The target was a plasmid stabilization protein from the Patescibacteria group of bacteria.

Target sequence: MYRYAFREQALKDIKKLPKDVQIRILKKLDYFVSTDNPLQFADRLINFEIGTYRYRIGNYRVIFDLEEEVVVVITLGHCREIYR

Its binding site centred on a helical face bearing the basic Arg24, Lys27 and Lys28, the acidic Asp30, the aromatic Tyr31 and Phe32, and Ser34. From there it ran through a loop containing Thr35 and Asp36 to Gln40, Phe41 and their neighbours, and it also took in a strand carrying Arg56 and Ile57.

The binder was an antibody Fv, made of a heavy-chain and a light-chain variable domain. Residues are numbered sequentially along each chain, without an antibody numbering scheme.

Starting design: VH: EVQLVQSGAEVKKPGESLKISCKGSGYTSKKIVIGWVRQMPGKGLEWMGYIKIGNSKTRYSEKFKVQVTISADKSISTAYLQWSSLKASDTAMYYCARGYYYFGELKQFNVWGQGTLVTVSS VL: DIVMTQTPLSLSVTPGQPASISCRSSQSVVNSDGFNKLHWYLQKPGQSPQLLIYEADNRFSGVPDRFSGSGSGTDFTLKISRVEAEDVGVYYCMQNLDNIVTFGQGTKVEIK

Co-folded model of the target and the binder:
């Protein structure tokens, strides 16, 4: 029903991470989109130009928009760095 | 919107059997889990067990393992909690709750039924 | 069997004041992926439980931001920054490590 996709920047962001972190993030995203409402796990971001929603996965943050039935990942990173 | 609708209140005598139901919408995902939770009058929540809708496999709390049977009929999107012989100590509110089972892991319960009050008295 | 111990068991709060509830597990509830399998539920009077916080610190959809969760391993805290009348009820922590579920005893929150 729902699925996820990565924009070019998000692909670059995830490839920089240790392999075990990549797997952890992808596993969570796959779980979220396998449910009836992937937004039930997200915060809505207010006044954030880059994206509408955020998942928190351990110390990492995943910024995305929901386009129809696709969680479109815009960027991701460690919580200490992603908001600069 | 997902809802869990439980069968109505029951008044029974000790020794009688009982099967209560929990009907949900959207039992289309094989990853759905239905758990059962007991709340005795004035007491806290006690997990009884769950069933994985996709394969009907169950897991029970050790306390309840021999006392109840959990089953499901996915063709009508319904899970069941069943006693073969009720006791007065079974008087309680019984909730069903929906979660997911993903990569071998039970997730938290996100949606709860309205509860079924079971009263067992002579 | 992981025992969940909540403190306090009862809490009487003036509206607008903060509240804090502790939940301690008899052993770590961190799974193999490093996530805390600790969740918070509220049961309002006459209602079914509802999920507030999952995996220690994630607010579930629709939960006001005055609710926050923290902690890891064995020690967890639920905080309400400013208690409102609608927050009255019994709060439970729940763990589900290794697909076995246990609840804390509950903490009754009342308005005084």
């Amino acid at each position: 029903m729902y699925r996820y996709a990565f924009r070019e920047q998000a692909l670059k962001d995830i490839k920089k991470l240790p392999k075990d972190v990549q797997i952890r993030i992808l596993k969570k995203l796959d779980y979220f989109v396998s449910t009836d409402n992937p937004l039930q796990f997200a915060d809505r971001l207010i006044n954030f130009e880059i994206g509408t929603y955020r998942y928190r996965i351990g110390n990492y943050r995943v910024i995305f928009d929901l386009e129809e039935e696709v969680v479109v990942v815009i960027t991701l990173g460690h919580c200490r760095e992603i908001y600069r | 919107e997902v809802q869990l609708v439980q069968s109505g209140a029951e008044v029974k005598k000790p020794g009688e059997s009982l099967k209560i139901s929990c009907k949900g919408s959207g039992y289309t995902s094989k990853k759905i889990v239905i758990g059962w939770v007991r709340q005795m009058p004035g007491k806290g929540l006690e997990w009884m067990g769950y069933i994985k809708i996709g394969n009907s496999k169950t897991r029970y709390s050790e306390k309840f393992k021999v006392q109840v049977t959990i089953s499901a009929d996915k063709s009508i999107s319904t899970a069941y909690l069943q006693w073969s012989s009720l006791k007065a100590s079974d008087t309680a509110m019984y909730y069903c709750a929906r979660g997911y089972y993903y990569f071998g892991e039970l997730k938290q319960f996100n949606v709860w039924g309205q509860g079924t009050l079971v009263t067992v008295s002579s | 069997d992981i025992v969940m111990t909540q403190t306090p068991l009862s809490l009487s709060v003036t509206p607008g004041q903060p509240a804090s509830i502790s939940c301690r597990s008899s052993q770590s509830v961190v799974n193999s992926d490093g996530f805390n399998k600790l969740h918070w539920y509220l049961q309002k009077p006459g209602q079914s439980p509802q999920l507030l916080i999952y995996e220690a610190d994630n607010r579930f959809s629709g939960v006001p931001d005055r609710f926050s969760g923290s902690g890891s391993g064995t020690d967890f805290t639920l905080k309400i920054s400013r208690v409102e009348a609608e927050d009255v009820g019994v709060y439970y922590c729940m763990q589900n490590l290794d697909n076995i579920v246990t609840f804390g005893q509950g903490t009754k929150v009342e308005i005084k």

All structures and outcomes described here were computed, and none was measured in an experiment.

At the start, heavy-chain CDR-H3 lay along the target from Lys27 to Asp36. Light-chain CDR-L1 met the basic end of the helix, while CDR-L2 and the adjoining framework reached target Lys28, Gln40, Phe41 and Arg56. Each candidate was made from, and compared with, the best design up to that point, called the parent sequence.

## Candidate 1: light-chain Y54W+F60Y

The light-chain pair Y54W+F60Y ranked better than the starting design. Light-chain Tyr54, a framework residue beside CDR-L2, had rested against target Phe41 and hydrogen-bonded to its backbone. Tryptophan gave up that bond, but its larger ring system touched target Phe32 as well as Phe41. In CDR-L2, light-chain Tyr60 kept the contact that phenylalanine had made with target Gln40 and added a hydrogen bond to it.

Either the broader aromatic contact or the new polar bond could have helped, and this candidate did not separate them. Both mutations entered the parent sequence.

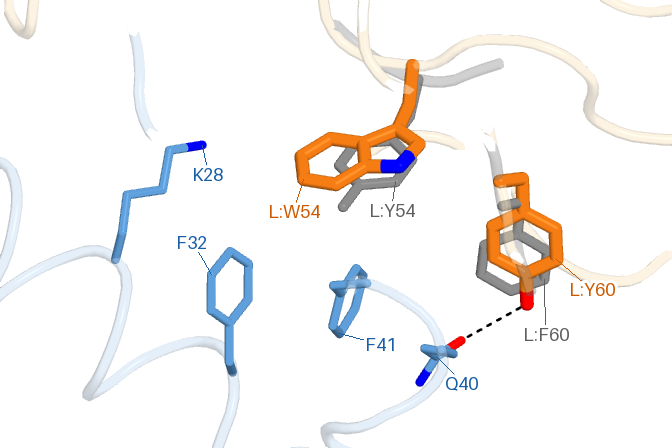
Light-chain Y54W+F60Y, with old side chains in gray, new ones in orange, and target Lys28, Phe32, Gln40 and Phe41 in blue. The close-ups each come from a single predicted structure, whose polar contacts are dashed; the text counts only contacts that most of the models share.

## Candidate 2: heavy-chain F103W

Heavy-chain F103W left the ranking about the same. Phenylalanine at this CDR-H3 position lay against target Lys27, and so did tryptophan. Nearby, heavy-chain Tyr100 picked up a hydrogen bond to the backbone of target Asp36, with no evident benefit. The larger ring found no new partner, which may explain why it mattered so little. The parent sequence kept Phe103.

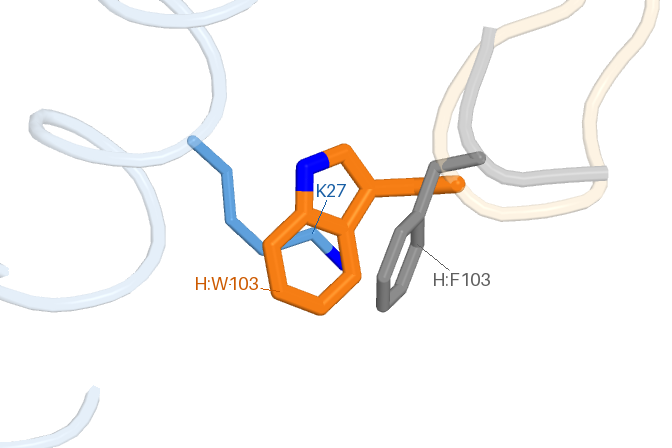
Heavy-chain F103W beside target Lys27.

## Candidate 3: heavy-chain Y100V+K107V

The predicted effect of heavy-chain Y100V+K107V was strongly negative. In the parent sequence, both of these CDR-H3 residues touched target Tyr31. Heavy-chain Tyr100 also contacted target Thr35 and hydrogen-bonded to Asp36, while heavy-chain Lys107 sat near the like charge of target Lys28.

The variant could not be placed reliably on the target, so its contacts were unknown. Valine is short and branched, and it probably could not span the distances that tyrosine and lysine had covered. Any relief from charge repulsion was evidently insufficient, and the pair was discarded.

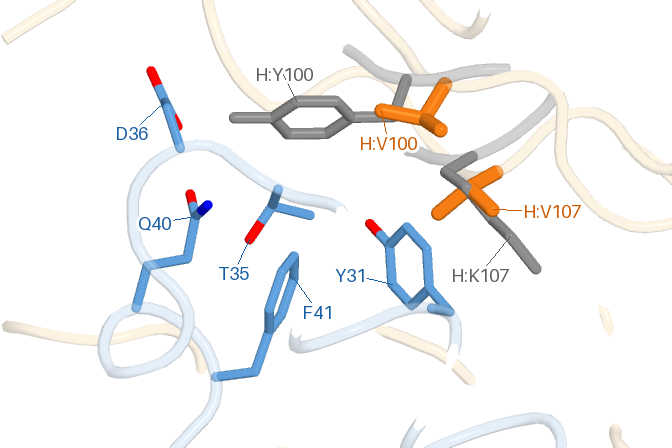
Heavy-chain Y100V+K107V with target Tyr31, Thr35, Asp36, Gln40 and Phe41.

## Candidate 4: heavy-chain Y102R

With heavy-chain Y102R, the design ranked far worse. The CDR-H3 tyrosine had lain against target Asp30 and Tyr31 and formed a hydrogen bond with Asp30. Arginine can in principle pair with an aspartate, but no dependable binding geometry emerged. Loss of the ring beside target Tyr31, or a poor fit for the guanidinium group, was a plausible cause. Tyrosine stayed in the parent sequence.

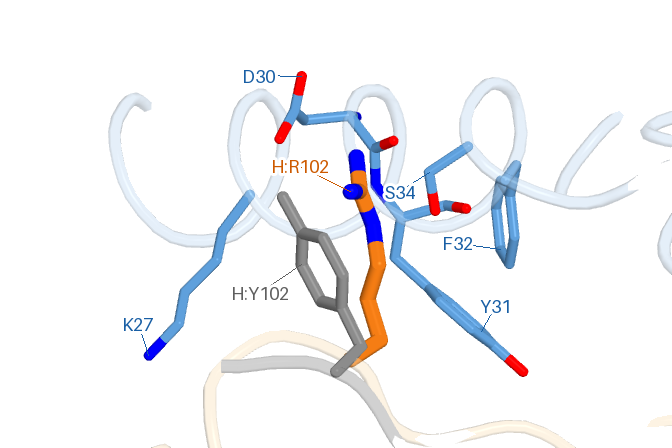
Heavy-chain Y102R, laid onto the earlier design's pose, near target Lys27, Asp30, Tyr31, Phe32 and Ser34.

## Candidate 5: heavy-chain Y100T

The single mutation heavy-chain Y100T ranked far worse than the parent sequence and was dropped. The modelled complex was too uncertain for its contacts to be read. Threonine has a hydroxyl, as tyrosine does, but holds it much closer to the backbone, so it presumably could neither reach target Asp36 nor cover Tyr31 and Thr35. A small residue at this position was thus enough to cause a large loss, even with heavy-chain Lys107 intact.

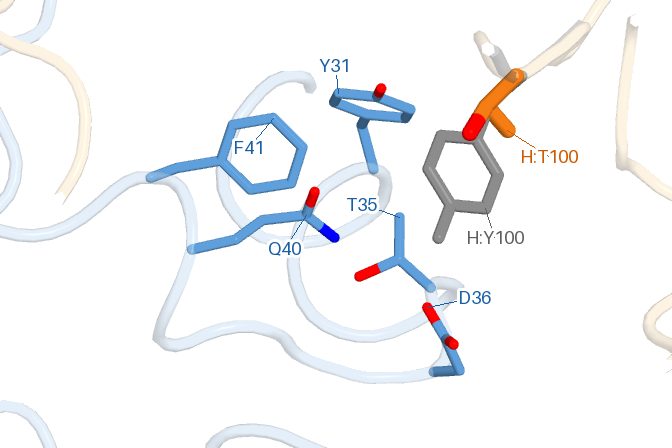
Heavy-chain Y100T among target Tyr31, Thr35, Asp36, Gln40 and Phe41.

## Candidate 6: heavy-chain Y100F

Heavy-chain Y100F had a negative predicted effect, though a milder one than threonine. Phenylalanine preserved the contacts with target Tyr31 and Thr35 but, lacking the hydroxyl, lost the hydrogen bond to Asp36. Gains elsewhere did not compensate, among them a contact between heavy-chain Val2 and target Asp36 and a hydrogen bond between heavy-chain Asn110 and target Gln40.

The substitutions at this position suggested that both parts of tyrosine contributed, the ring by seating the loop and the hydroxyl by engaging the carboxylate. Heavy-chain Tyr100 was retained.

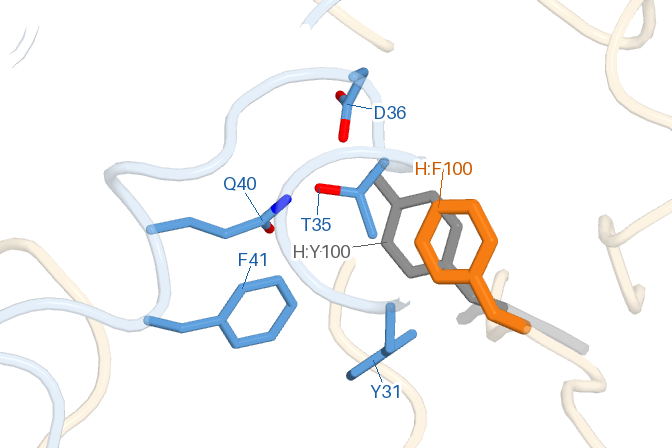
Heavy-chain Y100F with target Tyr31, Thr35, Asp36, Gln40 and Phe41.

## Candidate 7: heavy-chain Y102G + light-chain N58S

Combining heavy-chain Y102G with light-chain N58S made the design rank far worse. Glycine removed the side chain that had met target Asp30 and Tyr31, and it may also have loosened CDR-H3. Light-chain Asn58, in CDR-L2, had only grazed target Arg56. The glycine seemed the likelier cause, but the prediction gave no trustworthy arrangement of the complex and neither mutation was tested alone. Neither was kept.

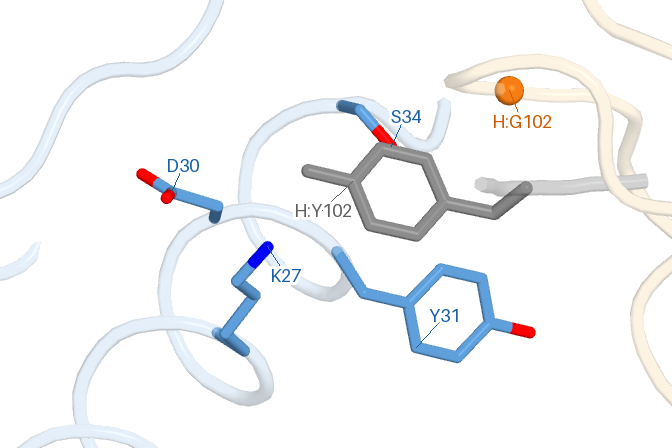
Heavy-chain Y102G near target Lys27, Asp30, Tyr31 and Ser34.

## Candidate 8: light-chain F35N

Light-chain F35N ranked worse. In CDR-L1, the phenylalanine had nestled against target Arg24, Lys28 and Ile57, whereas asparagine made only a glancing contact with Lys28. Arginine and lysine carry their charges on long hydrocarbon stems, so even a basic patch can offer a good surface for a ring. The small polar amide apparently could not use that surface, and light-chain Phe35 remained.

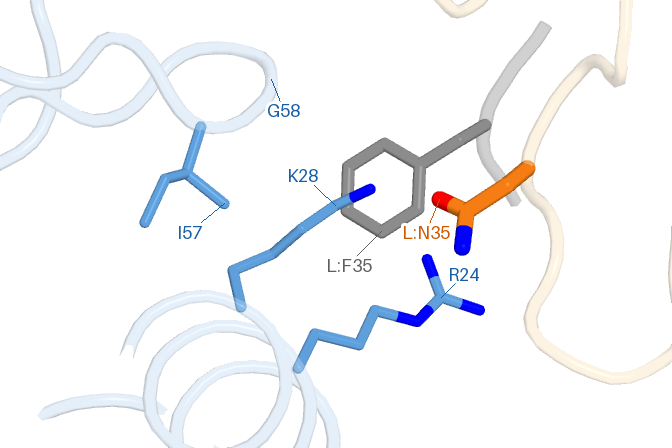
Light-chain F35N beside target Arg24, Lys28, Ile57 and Gly58.

## Candidate 9: heavy-chain Y102K + light-chain Y60F

For heavy-chain Y102K together with light-chain Y60F, the predicted effect was negative. The lysine formed a salt bridge with target Asp30 and lay along Asp30, Tyr31 and Ser34. The light-chain reversion kept its contact with target Gln40 but lost the hydrogen bond.

The new salt bridge was not enough to carry the pair, although the loss could have come from either mutation. Lysine also allowed a defined complex where arginine had not, so positive charge alone was unlikely to explain candidate 4. The parent sequence was unchanged.

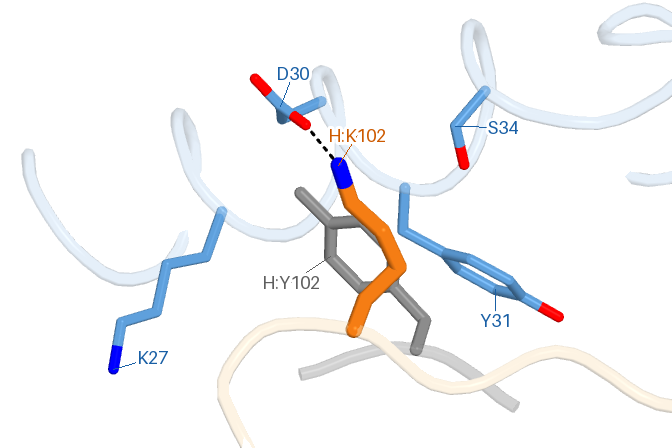
Heavy-chain Y102K with target Lys27, Asp30, Tyr31 and Ser34.

## Candidate 10: light-chain W54L

Light-chain W54L ranked far worse and was set aside. Tryptophan had spanned target Phe32 and Phe41, and with leucine the binder's position became uncertain. Both tyrosine and tryptophan had supported a defined interface here, which suggested that this patch called for a broad, flat ring and that hydrophobicity alone was insufficient.

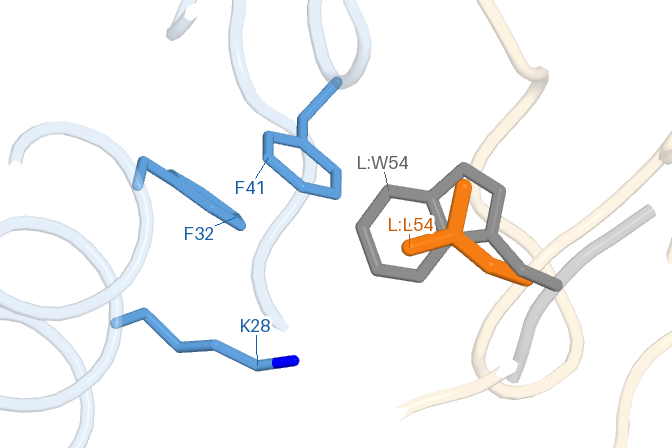
Light-chain W54L facing target Lys28, Phe32 and Phe41.

## Candidate 11: heavy-chain Y100F+K107F

The double mutation heavy-chain Y100F+K107F ranked worse than the parent sequence. Heavy-chain Phe107 maintained the contact with target Tyr31 and removed the like charge near target Lys28. Heavy-chain Phe100 again touched target Tyr31 and Thr35 without a hydrogen bond to Asp36. The outcome resembled that of Y100F alone, so the second ring did not rescue it, and neither mutation was carried forward.

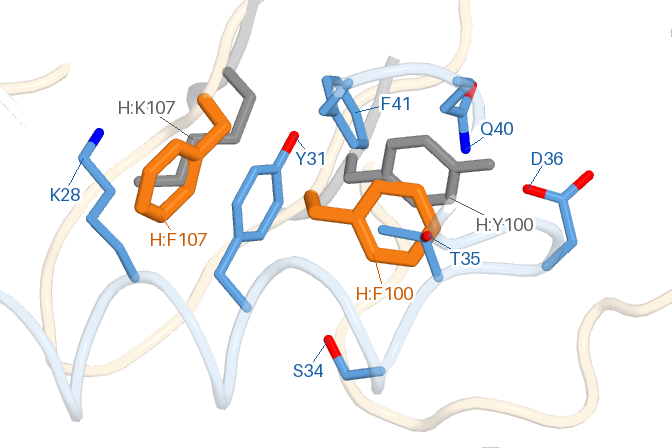
Heavy-chain Y100F+K107F with target residues including Lys28, Tyr31, Thr35 and Asp36.

## Candidate 12: light-chain N58Y

A large negative effect was predicted for light-chain N58Y. The asparagine had merely brushed target Arg56, and the variant had no reliable placement, so the contacts did not explain the result. Tyrosine may have been too bulky, or asparagine may have supported the shape of CDR-L2. This sensitivity also left open whether N58S had been harmless in candidate 7. Asparagine was kept.

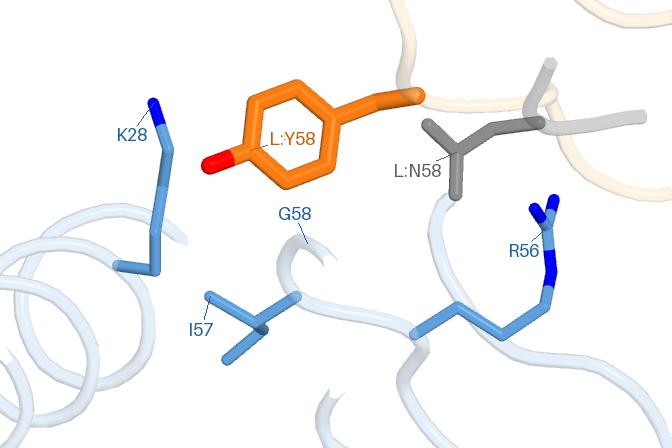
Light-chain N58Y near target Lys28, Arg56, Ile57 and Gly58.

## Candidate 13: heavy-chain K31H

Heavy-chain K31H ranked better and became part of the parent sequence. Lysine and histidine at this CDR-H1 position both touched target Ser34. Elsewhere, light-chain Arg59 no longer sat close to the like charge of target Arg56, and heavy-chain Tyr102 lost its hydrogen bond to target Asp30. The local contact offered no clear reason for the gain, although shedding a positive charge may have suited a site rich in basic residues.

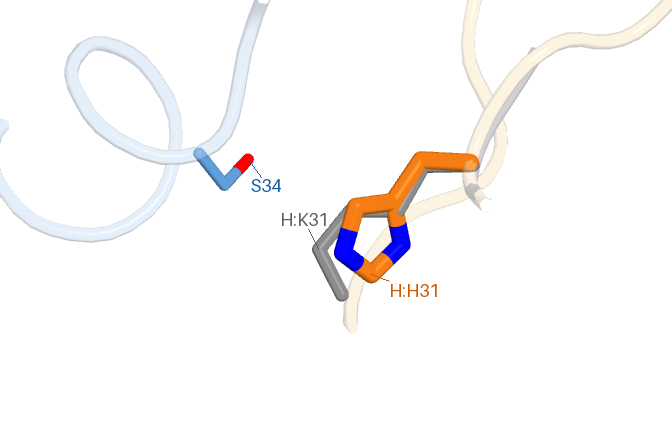
Heavy-chain K31H beside target Ser34.

## Candidate 14: heavy-chain H31Y

The predicted effect of heavy-chain H31Y was roughly neutral. Tyrosine rested against target Ser34 just as histidine had, and gained nothing further. The position seemed to accept either largely uncharged ring about equally, and histidine stayed.

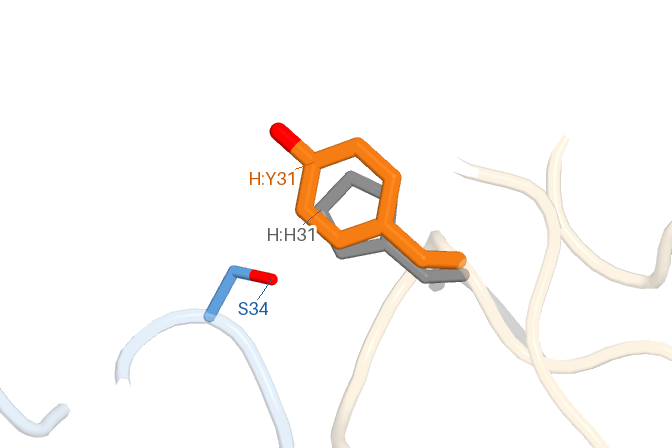
Heavy-chain H31Y beside target Ser34.

## Candidate 15: light-chain R59F

Light-chain R59F ranked far better and was adopted. The CDR-L2 arginine had made only marginal contact with target Asp43. Phenylalanine instead lay against target Arg56, and the backbones of the two residues hydrogen-bonded.

The binder also shifted on the target. Heavy-chain Tyr100 gained contact with target Gln40, light-chain Phe35 with target Lys27, and light-chain Trp54 with target Lys28. In exchange, heavy-chain Tyr102 left target Asp30, and light-chain Tyr60 left target Gln40. A reasonable inference was that replacing a positive side chain with a ring let CDR-L2 settle against the basic strand.

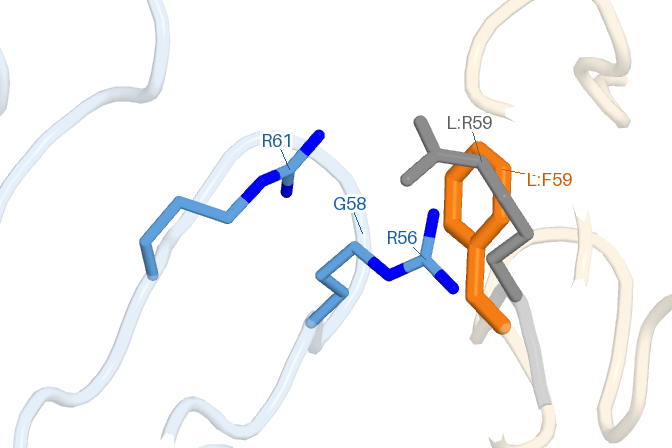
Light-chain R59F, with the old binder laid onto the new pose, near target Arg56, Gly58 and Arg61.

## The final design and what the target favored

Candidate 15 was the best design overall. It carried heavy-chain K31H and light-chain Y54W+R59F+F60Y, ranked far better than the start, and had a confidently predicted interface.

Final design: VH: EVQLVQSGAEVKKPGESLKISCKGSGYTSKHIVIGWVRQMPGKGLEWMGYIKIGNSKTRYSEKFKVQVTISADKSISTAYLQWSSLKASDTAMYYCARGYYYFGELKQFNVWGQGTLVTVSS VL: DIVMTQTPLSLSVTPGQPASISCRSSQSVVNSDGFNKLHWYLQKPGQSPQLLIWEADNFYSGVPDRFSGSGSGTDFTLKISRVEAEDVGVYYCMQNLDNIVTFGQGTKVEIK

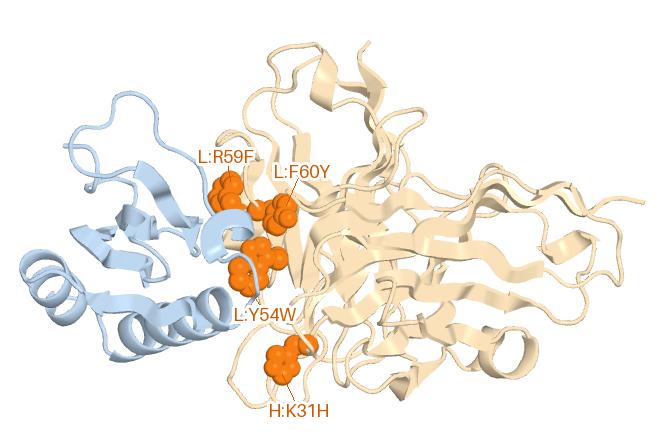
The whole final complex, with the target in pale blue, the binder in pale orange, and side chains that differ from the start as orange spheres.

The predictions favored aromatic side chains along the target helix. Heavy-chain position 100 did best with tyrosine, its ring against target Tyr31 and Thr35 and its hydroxyl available to Asp36. Tyrosine was also preferred at heavy-chain 102, where contact with target Tyr31 persisted after the bond to Asp30 had gone. Light-chain 54 called for a large ring over target Phe32 and Phe41, and light-chain 35 for a ring against the helix's basic side chains.

Complementary charges surrounded these rings in the final model, although they were never varied. Heavy-chain Arg98 paired with target Asp36, and light-chain Asp33, Glu55, Asp57 and Asp65 paired with target Lys27, Lys28, Arg24 and Arg56, respectively. The predictions favored histidine or tyrosine over lysine at heavy-chain 31 and, much more strongly, phenylalanine over arginine at light-chain 59, beside target Arg56.

The changes to avoid, as modelled, were shrinking the central aromatic residues, removing the hydroxyl of heavy-chain Tyr100, putting arginine at heavy-chain 102, and replacing light-chain Asn58 with tyrosine.